# Fitting a helical minibinder to Lipocalin-5 1

How can a small helical protein cover a surface where greasy side chains lie among polar loops? Burying carbon is favorable, but burying a polar group without a partner is costly. That is the problem posed by this site on Lipocalin-5 1, from Amblyomma ticks. Every structure and binding effect here is computed by a structure prediction model, and none is measured.

Target sequence: MNFITLLWLLTALAFRSSCGNETDIDAPVDALRAIASVPKFVLLVATVDIPMLECLTADLTAFDASAGTATYIWHIGGQDGQKQQDFPVHYVLSKGSDRGVAFMNADTSNPIPAQVVYSDYKSCLISKMYPGSQEVCFLWVSPETVAAVPEACTTAMKDKCGGGVVLYKDDTCK

Starting binder, 77 residues: MVEEVLKKLEEKKKDLPEGFDAELLERVLKLLKKEMEKPDDPNKKIAIEFYAQLANAIIVSSSGSGEEALAEFLKEK

Backbone model:
Amino acid sequence: MNFITLLWLLTALAFRSSCGNETDIDAPVDALRAIASVPKFVLLVATVDIPMLECLTADLTAFDASAGTATYIWHIGGQDGQKQQDFPVHYVLSKGSDRGVAFMNADTSNPIPAQVVYSDYKSCLISKMYPGSQEVCFLWVSPETVAAVPEACTTAMKDKCGGGVVLYKDDTCK
Amino acid sequence: MVEEVLKKLEEKKKDLPEGFDAELLERVLKLLKKEMEKPDDPNKKIAIEFYAQLANAIIVSSSGSGEEALAEFLKEK
């Protein structure tokens, strides 16, 4: 074994030790990227049992990454012969951040702090919201994955939020 | 205090324009009243806060002035 081979081994070890790029820290979720990646959602699980949130779906209808703004239309479920009702939710998000505020319709007097705590940037997003003093967690999934949610999404919901109640059921949500 | 919020919302509802589609607002206020009658628990508190905020947001937006206020707020960002 020659001296050059030993030098390469020592250089590689020092690089790994000083790099820190394989870090144990989780980078914050890029909320704007998560929104841009999955423009349609079904609310599958929440840490609260609120009947009006059952069968809730959301569609992204406006998005401006440079301004950090997004608008979802919440399709509040039509269950048991009830008409589906649409309700806009507006988000203002910091660029490159996992955090922002939500506004219900045009009510700017009540900003709701929000944080995206997980996204795989393709099928699911977990958000925390603080209406008033209480924390609420939501697991949102794309419509294509609602029948077969990736284990990473459900594991993250358990790890970040302690799980919750299932709010979307195919046999009752139409 | 929650009764006062409900009373204020019911008074504001009376000032809605004739022909305003109040279907969602009526549903929300009905659910708010039902939650107020339940025994206290953490879920009840969150549900009351959600329904009250949703009702207020519907009312604020009924006049069109809410959309102007939102547009003005977004300019300040």

Each variant alters the current lead, initially this starting design. Substitutions always refer to the binder.

## Helices 2 and 3 around the target's Met52

What happens when Leu31Phe and Leu54Met are made together?

Prediction: The modelled interaction gets stronger, and this variant becomes the current lead. On helix 2, Leu31 met only the target's Met52, while the broader phenylalanine also covers Pro51. On helix 3, Met54 keeps leucine's contact with the target's Phe87 and reaches Met52 and Met104 too. Fuller nonpolar coverage is a plausible cause, though neither substitution is tested alone.

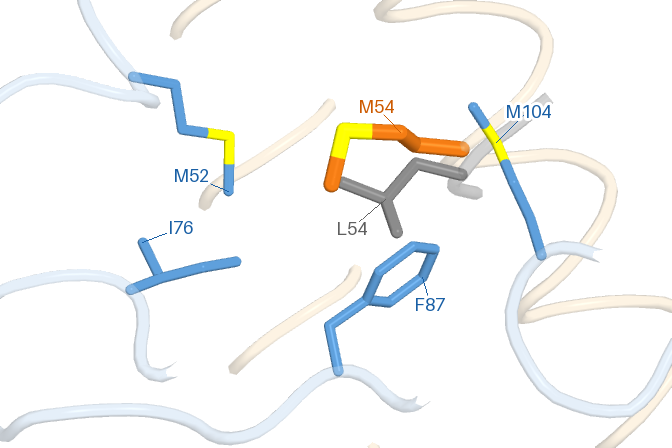
Leu54Met near the target's Met52, Phe87 and Met104, with the old side chain gray, the new one orange and target residues blue. Here and below, any dashes link polar atoms that lie close in one sampled model; the text counts only contacts that most of the models share.

## The flanks of the interface

How does the lead respond to Lys38Ile with Phe73Met?

Prediction: Predicted affinity holds level, so the lead stays. In a binder loop, Lys38 only grazed the target's Pro51, and isoleucine finds no lasting partner. On helix 4, Met73 settles against the target's Phe103 and Thr108, where Phe73 had no steady hold, but this brings no net gain.

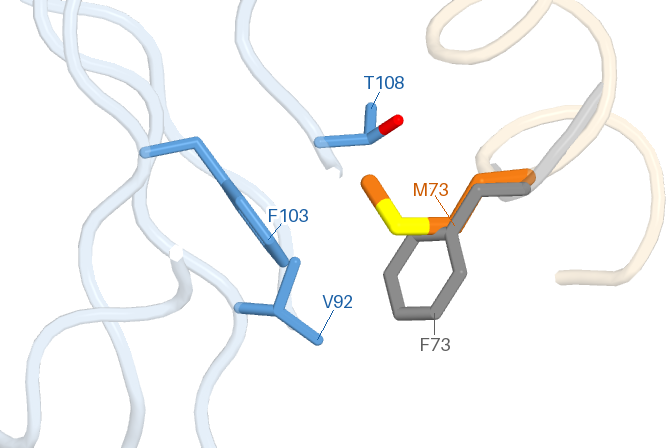
Phe73Met beside the target's Val92, Phe103 and Thr108.

What do Leu24Asn and Leu70Glu do?

Prediction: The pair is predicted to be harmless and is set aside. On helix 2, Asn24 keeps the target's Gln85 but loses Phe87. Position 70 on helix 4 trades a faint touch on the target's Phe103 and Thr108 for one on Ala106, so it is probably exposed enough to tolerate a charge.

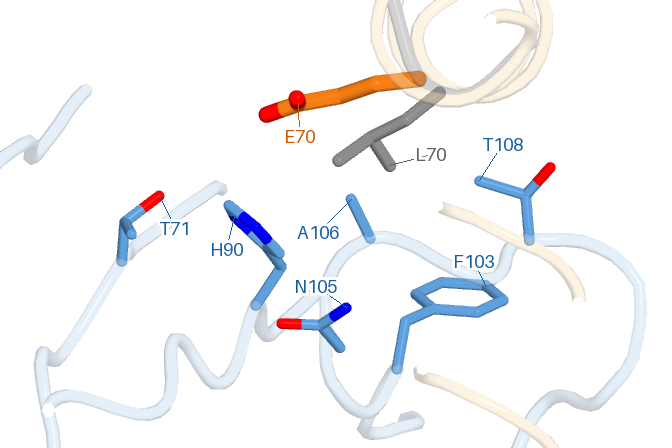
Leu70Glu near the target's His90, Phe103, Ala106 and Thr108.

Does Glu23Asp with Ile46Lys make a difference?

Prediction: The modelled interaction is much the same, and the lead is kept. Asp23 on helix 2 preserves a hydrogen bond to the target's Gln85, made through the binder's backbone. Lys46 on helix 3 lies against the target's Val48 and Gln134 as isoleucine did, its carbon stem presumably standing in.

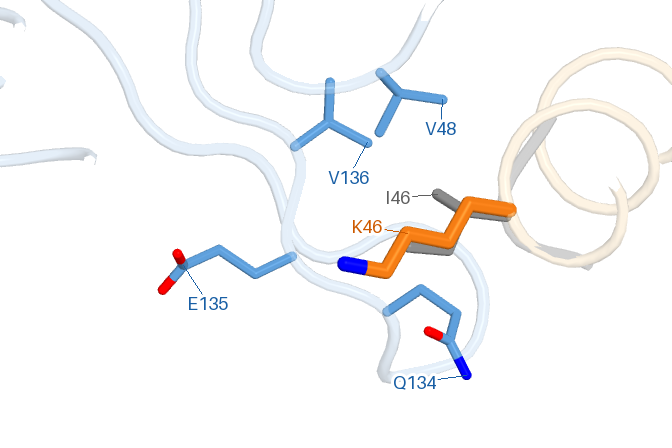
Ile46Lys beside the target's Val48, Gln134 and Val136.

## Contacts along helices 2 and 3

What follows from Leu24Gln and Arg27Tyr?

Prediction: Predicted affinity neither rises nor falls appreciably, leaving the lead in place. Gln24 gives up the target's Phe87 but hydrogen-bonds to the backbone of Asp86. Arg27 bonded to the target's Gln82, Gln85 and the Lys83 backbone; tyrosine instead rests against Ile76 and Gln85, keeping Met52. These exchanges may roughly cancel.

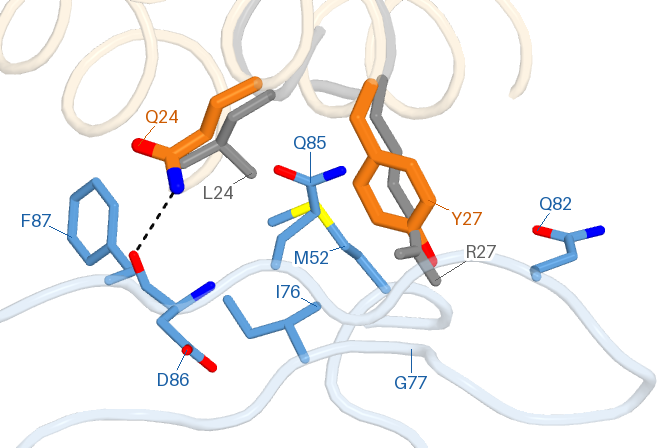
Arg27Tyr and Leu24Gln near the target's Met52, Ile76, Gln85 and Phe87.

How do Phe31Pro and Ala57Gly fare?

Prediction: This variant is less likely to bind, by the model, and is dropped. Pro31 loses the ring's hold on the target's Pro51 and Met52, and the binder's Arg27 also leaves Met52. On helix 3, Gly57 trades alanine's contact with the target's Met104 for a light brush along Met104 to Asp107. Proline, which disrupts helices, is the likelier culprit, but it is not isolated.

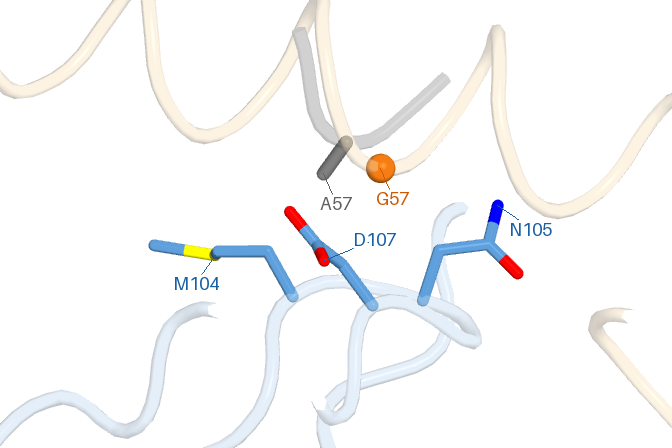
Ala57Gly beside the target's Met104, Asn105 and Asp107.

What about Glu49Asp with Val60Ile, both on helix 3?

Prediction: Predicted affinity is essentially unchanged, as is the lead. The shorter Asp49 falls away from the target's Gly132 and Gln134, while Ile60 meets Asp107 just as valine did. Glutamate's loop contacts appear dispensable.

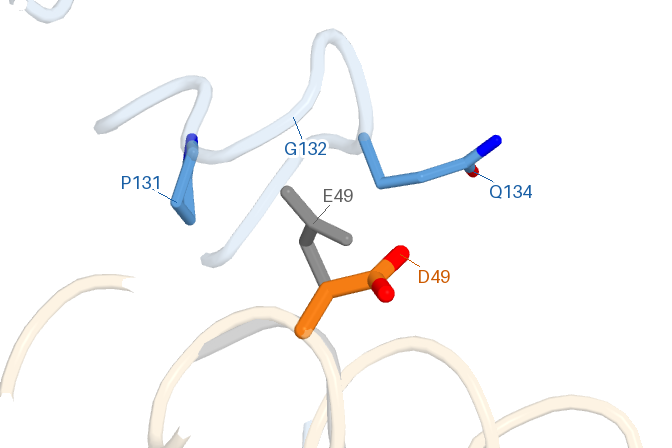
Glu49Asp near the target's Pro131, Gly132 and Gln134.

Do Leu24Ile and Lys38Met shift the balance?

Prediction: By the model, binding is about as likely as before, and the lead remains. Ile24 retains the target's Gln85 without Phe87. Met38 loses lysine's glancing contact with the target's Pro51, again suggesting that this loop position contributes little.

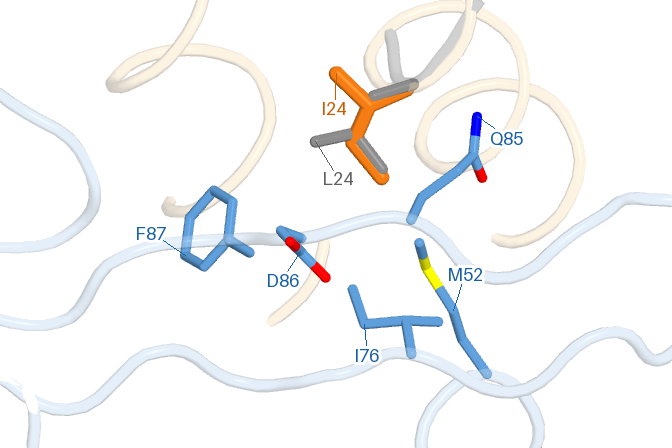
Leu24Ile near the target's Gln85 and Phe87.

What is the effect of Lys38Arg plus Ile58Leu?

Prediction: Together they are predicted to be neutral and are not kept. Arg38 has no stable partner on the target. On helix 3, Leu58 leans on the target's Phe87 as isoleucine did, so either branching pattern seems to suit that ring.

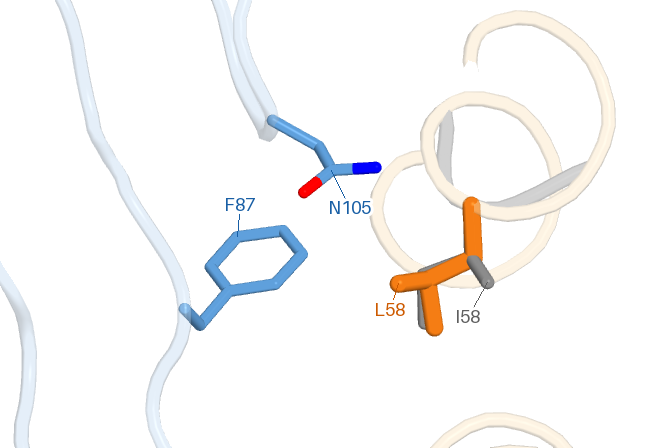
Ile58Leu beside the target's Phe87 and Asn105.

And if the substitutions are Phe31Tyr and Gln53Arg?

Prediction: The modelled interaction holds steady, and so does the lead. Tyr31 preserves the ring contact with the target's Pro51 and Met52. On helix 3, Arg53 keeps the target's Met104 and Pro131, adds Ile112, and replaces glutamine's hydrogen bond to Asn110 with bonds to the Asn110 and Pro131 backbone. The richer network yields no evident benefit.

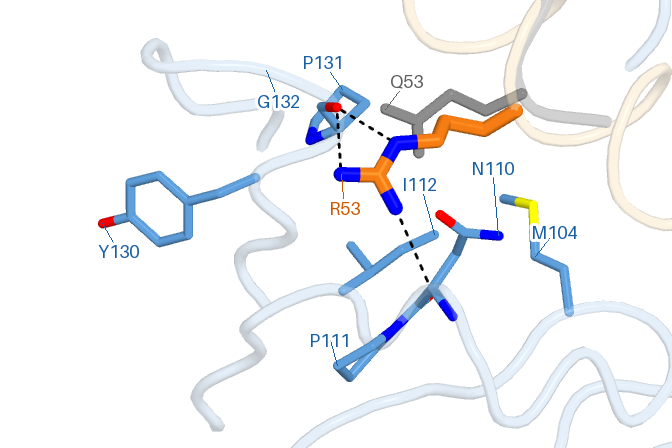
Gln53Arg among the target's Met104, Asn110, Ile112 and Pro131.

## The pocket around binder position 50

What comes of Arg27Ser and Phe50Trp?

Prediction: Predicted affinity stays about where it was, and the lead carries on. Ser27 forfeits arginine's hydrogen bonds and only skims the target's Met52. On helix 3, Phe50 fills a pocket lined by the target's Ile50, Leu53, Trp74, Met104, Pro131 and Phe138; tryptophan extends to Met129 and Val136 as well. A gain may offset a loss, or both may matter little.

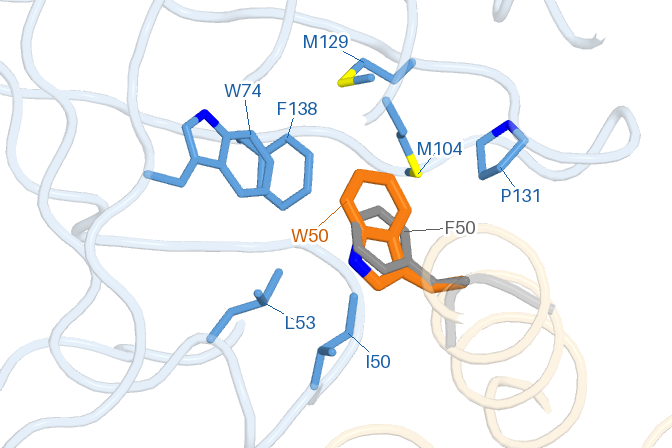
Phe50Trp among the target's Ile50, Trp74, Met104, Met129 and Phe138.

How is Phe50Arg with Phe73Gln received?

Prediction: Predicted affinity falls sharply, and the variant is discarded. The model cannot place the binder reliably, so the new contacts are unknown. Phe73 had no steady partner, whereas Phe50 filled the nonpolar pocket. The cost of burying arginine's charge is therefore the more plausible explanation.

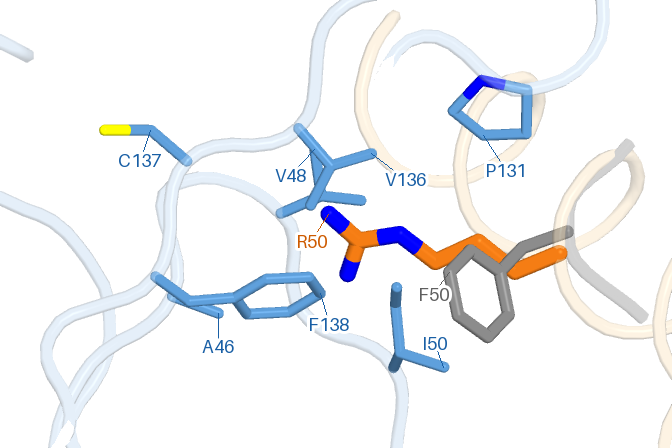
Phe50Arg laid onto the earlier design's pose, near the target's Ile50, Pro131, Val136 and Phe138.

Where do Phe50Leu and Ala69Gly leave the design?

Prediction: They are predicted to be harmless, without displacing the lead. Of the target's pocket residues, Leu50 retains just Ile50 and Pro131. Gly69 on helix 4 grazes the target's Thr108, as alanine did. The pocket apparently need not be filled completely.

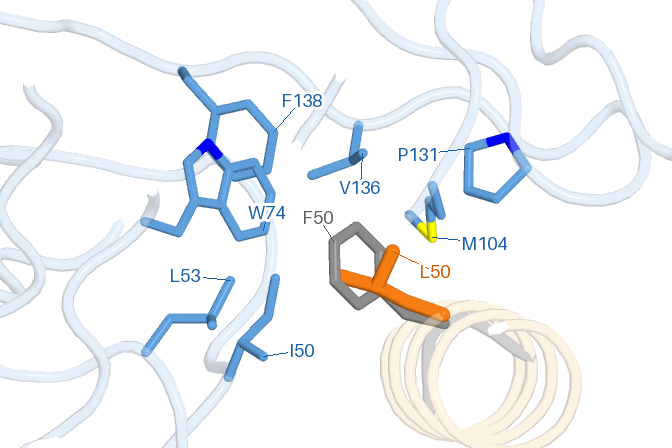
Phe50Leu among the target's Ile50, Trp74, Pro131 and Phe138.

What happens with Phe50Met and Ala57Gly?

Prediction: Predicted affinity is higher, and both substitutions enter the current lead. Met50 touches less of the pocket than phenylalanine, contacting the target's Trp74, Met104 and Pro131. Gly57 again skims the target's Met104 to Asp107, and again the binder's Asn56 gains a hydrogen bond to Asp107 while Gln53 reaches Ile112. A flexible pocket residue and a missing methyl may let helix 3 seat better, though the credit cannot be divided.

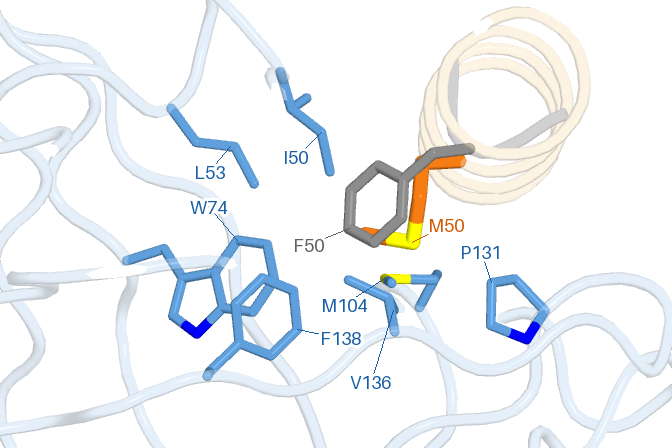
Phe50Met among the target's Trp74, Met104, Pro131 and Phe138.

## The target's Gln85 strand and the surrounding rim

How do Leu24Val and Asn43Ile affect the new lead?

Prediction: The variant is far less likely to bind, by the model, and is not kept. No trustworthy bound arrangement emerges. Leu24 had rested on the target's Gln85 and Phe87, and Asn43, on helix 3, on Val48. Position 24 has tolerated several replacements, which casts suspicion on Ile43, but the contacts do not explain so large a drop.

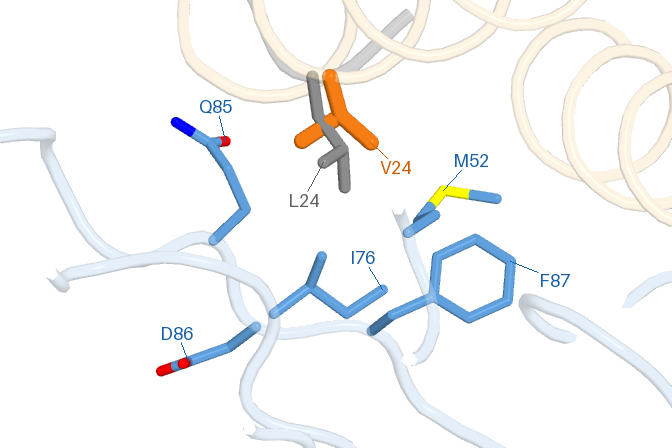
Leu24Val near the target's Gln85 and Phe87.

What does Arg27Tyr do alongside Leu74Val?

Prediction: The modelled interaction is comparable, so the lead stands. Tyr27 again swaps arginine's hydrogen bonds for contact with the target's Ile76 and Gln85, keeping Met52. On helix 4, Val74 firms up a faint contact with the target's Thr69 but leaves Val92. Position 27 seems to accept either chemistry.

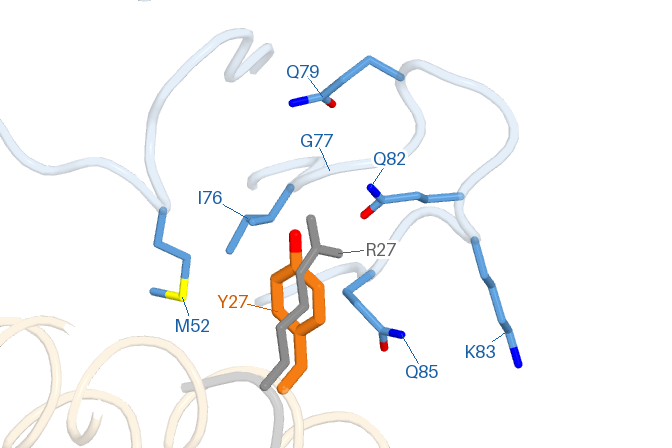
Arg27Tyr near the target's Met52, Ile76, Gln82 and Gln85.

What results from Leu24Ile with Val60Ala?

Prediction: Predicted affinity rises, making this the current lead. Both keep their predecessors' target partners: Gln85 and Phe87 for Ile24, Ala106 and Asp107 for Ala60. The binder's Leu70 and Leu74 gain contact with the target's Phe103 and Val92, while hydrogen bonds from the binder's Asn56 and Ser61 disappear. The smaller alanine may let helix 4 settle closer. Ile24 brought no gain earlier, but in a different background, so its share is uncertain.

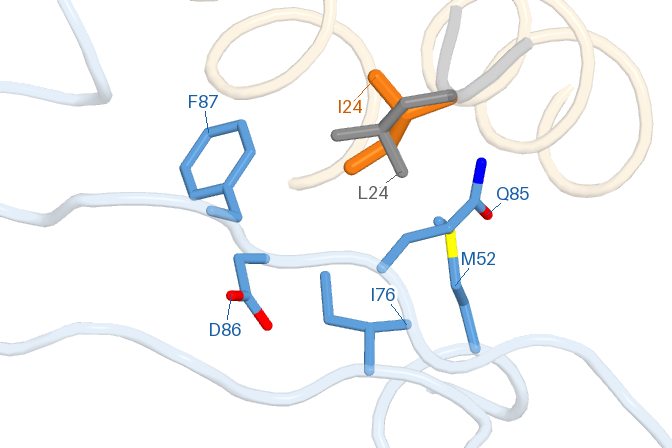
Leu24Ile beside the target's Gln85, Asp86 and Phe87.

How do Ile24Met and Ser61Asn compare?

Prediction: The pair is predicted to be harmful, and the lead is retained. Met24 adds the target's Met52 and Ile76 to isoleucine's contacts. On helix 3, Asn61 presses against the target's Asn105, which serine only brushed, and the binder's Ala60 loses Ala106. Crowding at this loop is possible, but either substitution could be responsible.

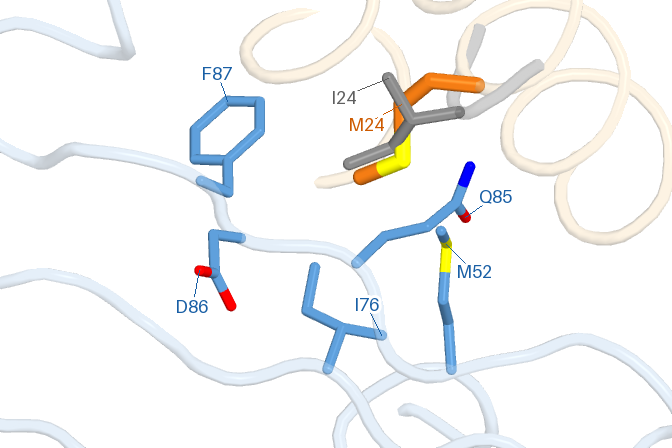
Ile24Met among the target's Met52, Ile76, Gln85 and Phe87.

## What the target asks of a binder

The best design carries Leu24Ile, Leu31Phe, Phe50Met, Leu54Met, Ala57Gly and Val60Ala. Its interface is modelled with confidence, and its predicted affinity is far higher than the starting design's.

Final sequence: MVEEVLKKLEEKKKDLPEGFDAEILERVLKFLKKEMEKPDDPNKKIAIEMYAQMANGIIASSSGSGEEALAEFLKEK

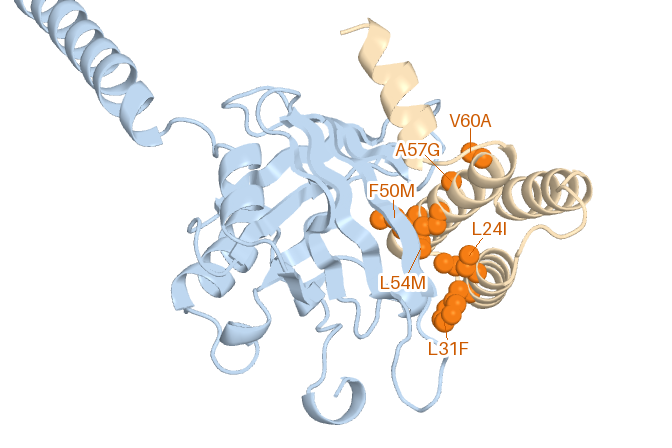
The final complex, with the target pale blue, the binder pale orange and side chains that differ from the start as orange spheres.

The predictions favor a nonpolar core. Binder position 31 suits an aromatic ring over the target's Pro51 and Met52, beside the binder's Val28 and Tyr51. Position 50 suits a hydrophobic side chain in the pocket by the target's Met104 and Phe138, with methionine in the best design and larger rings tolerated. The binder's Ile24, Met54 and Ile58 gather around the target's Phe87, although position 24 also accepts asparagine or glutamine.

Facing the target's Asn105 to Asp107 loop, the predictions favor small residues: glycine at 57, alanine at 60 and serine at 61. Binder positions 27, 38, 46 and 70 look permissive, and extra contacts alone do not ensure higher predicted affinity. Proline at 31 and arginine at 50 are the clearest things to avoid, along with the pairings Val24 with Ile43 and Met24 with Asn61, bearing in mind that every substitution was judged with a partner.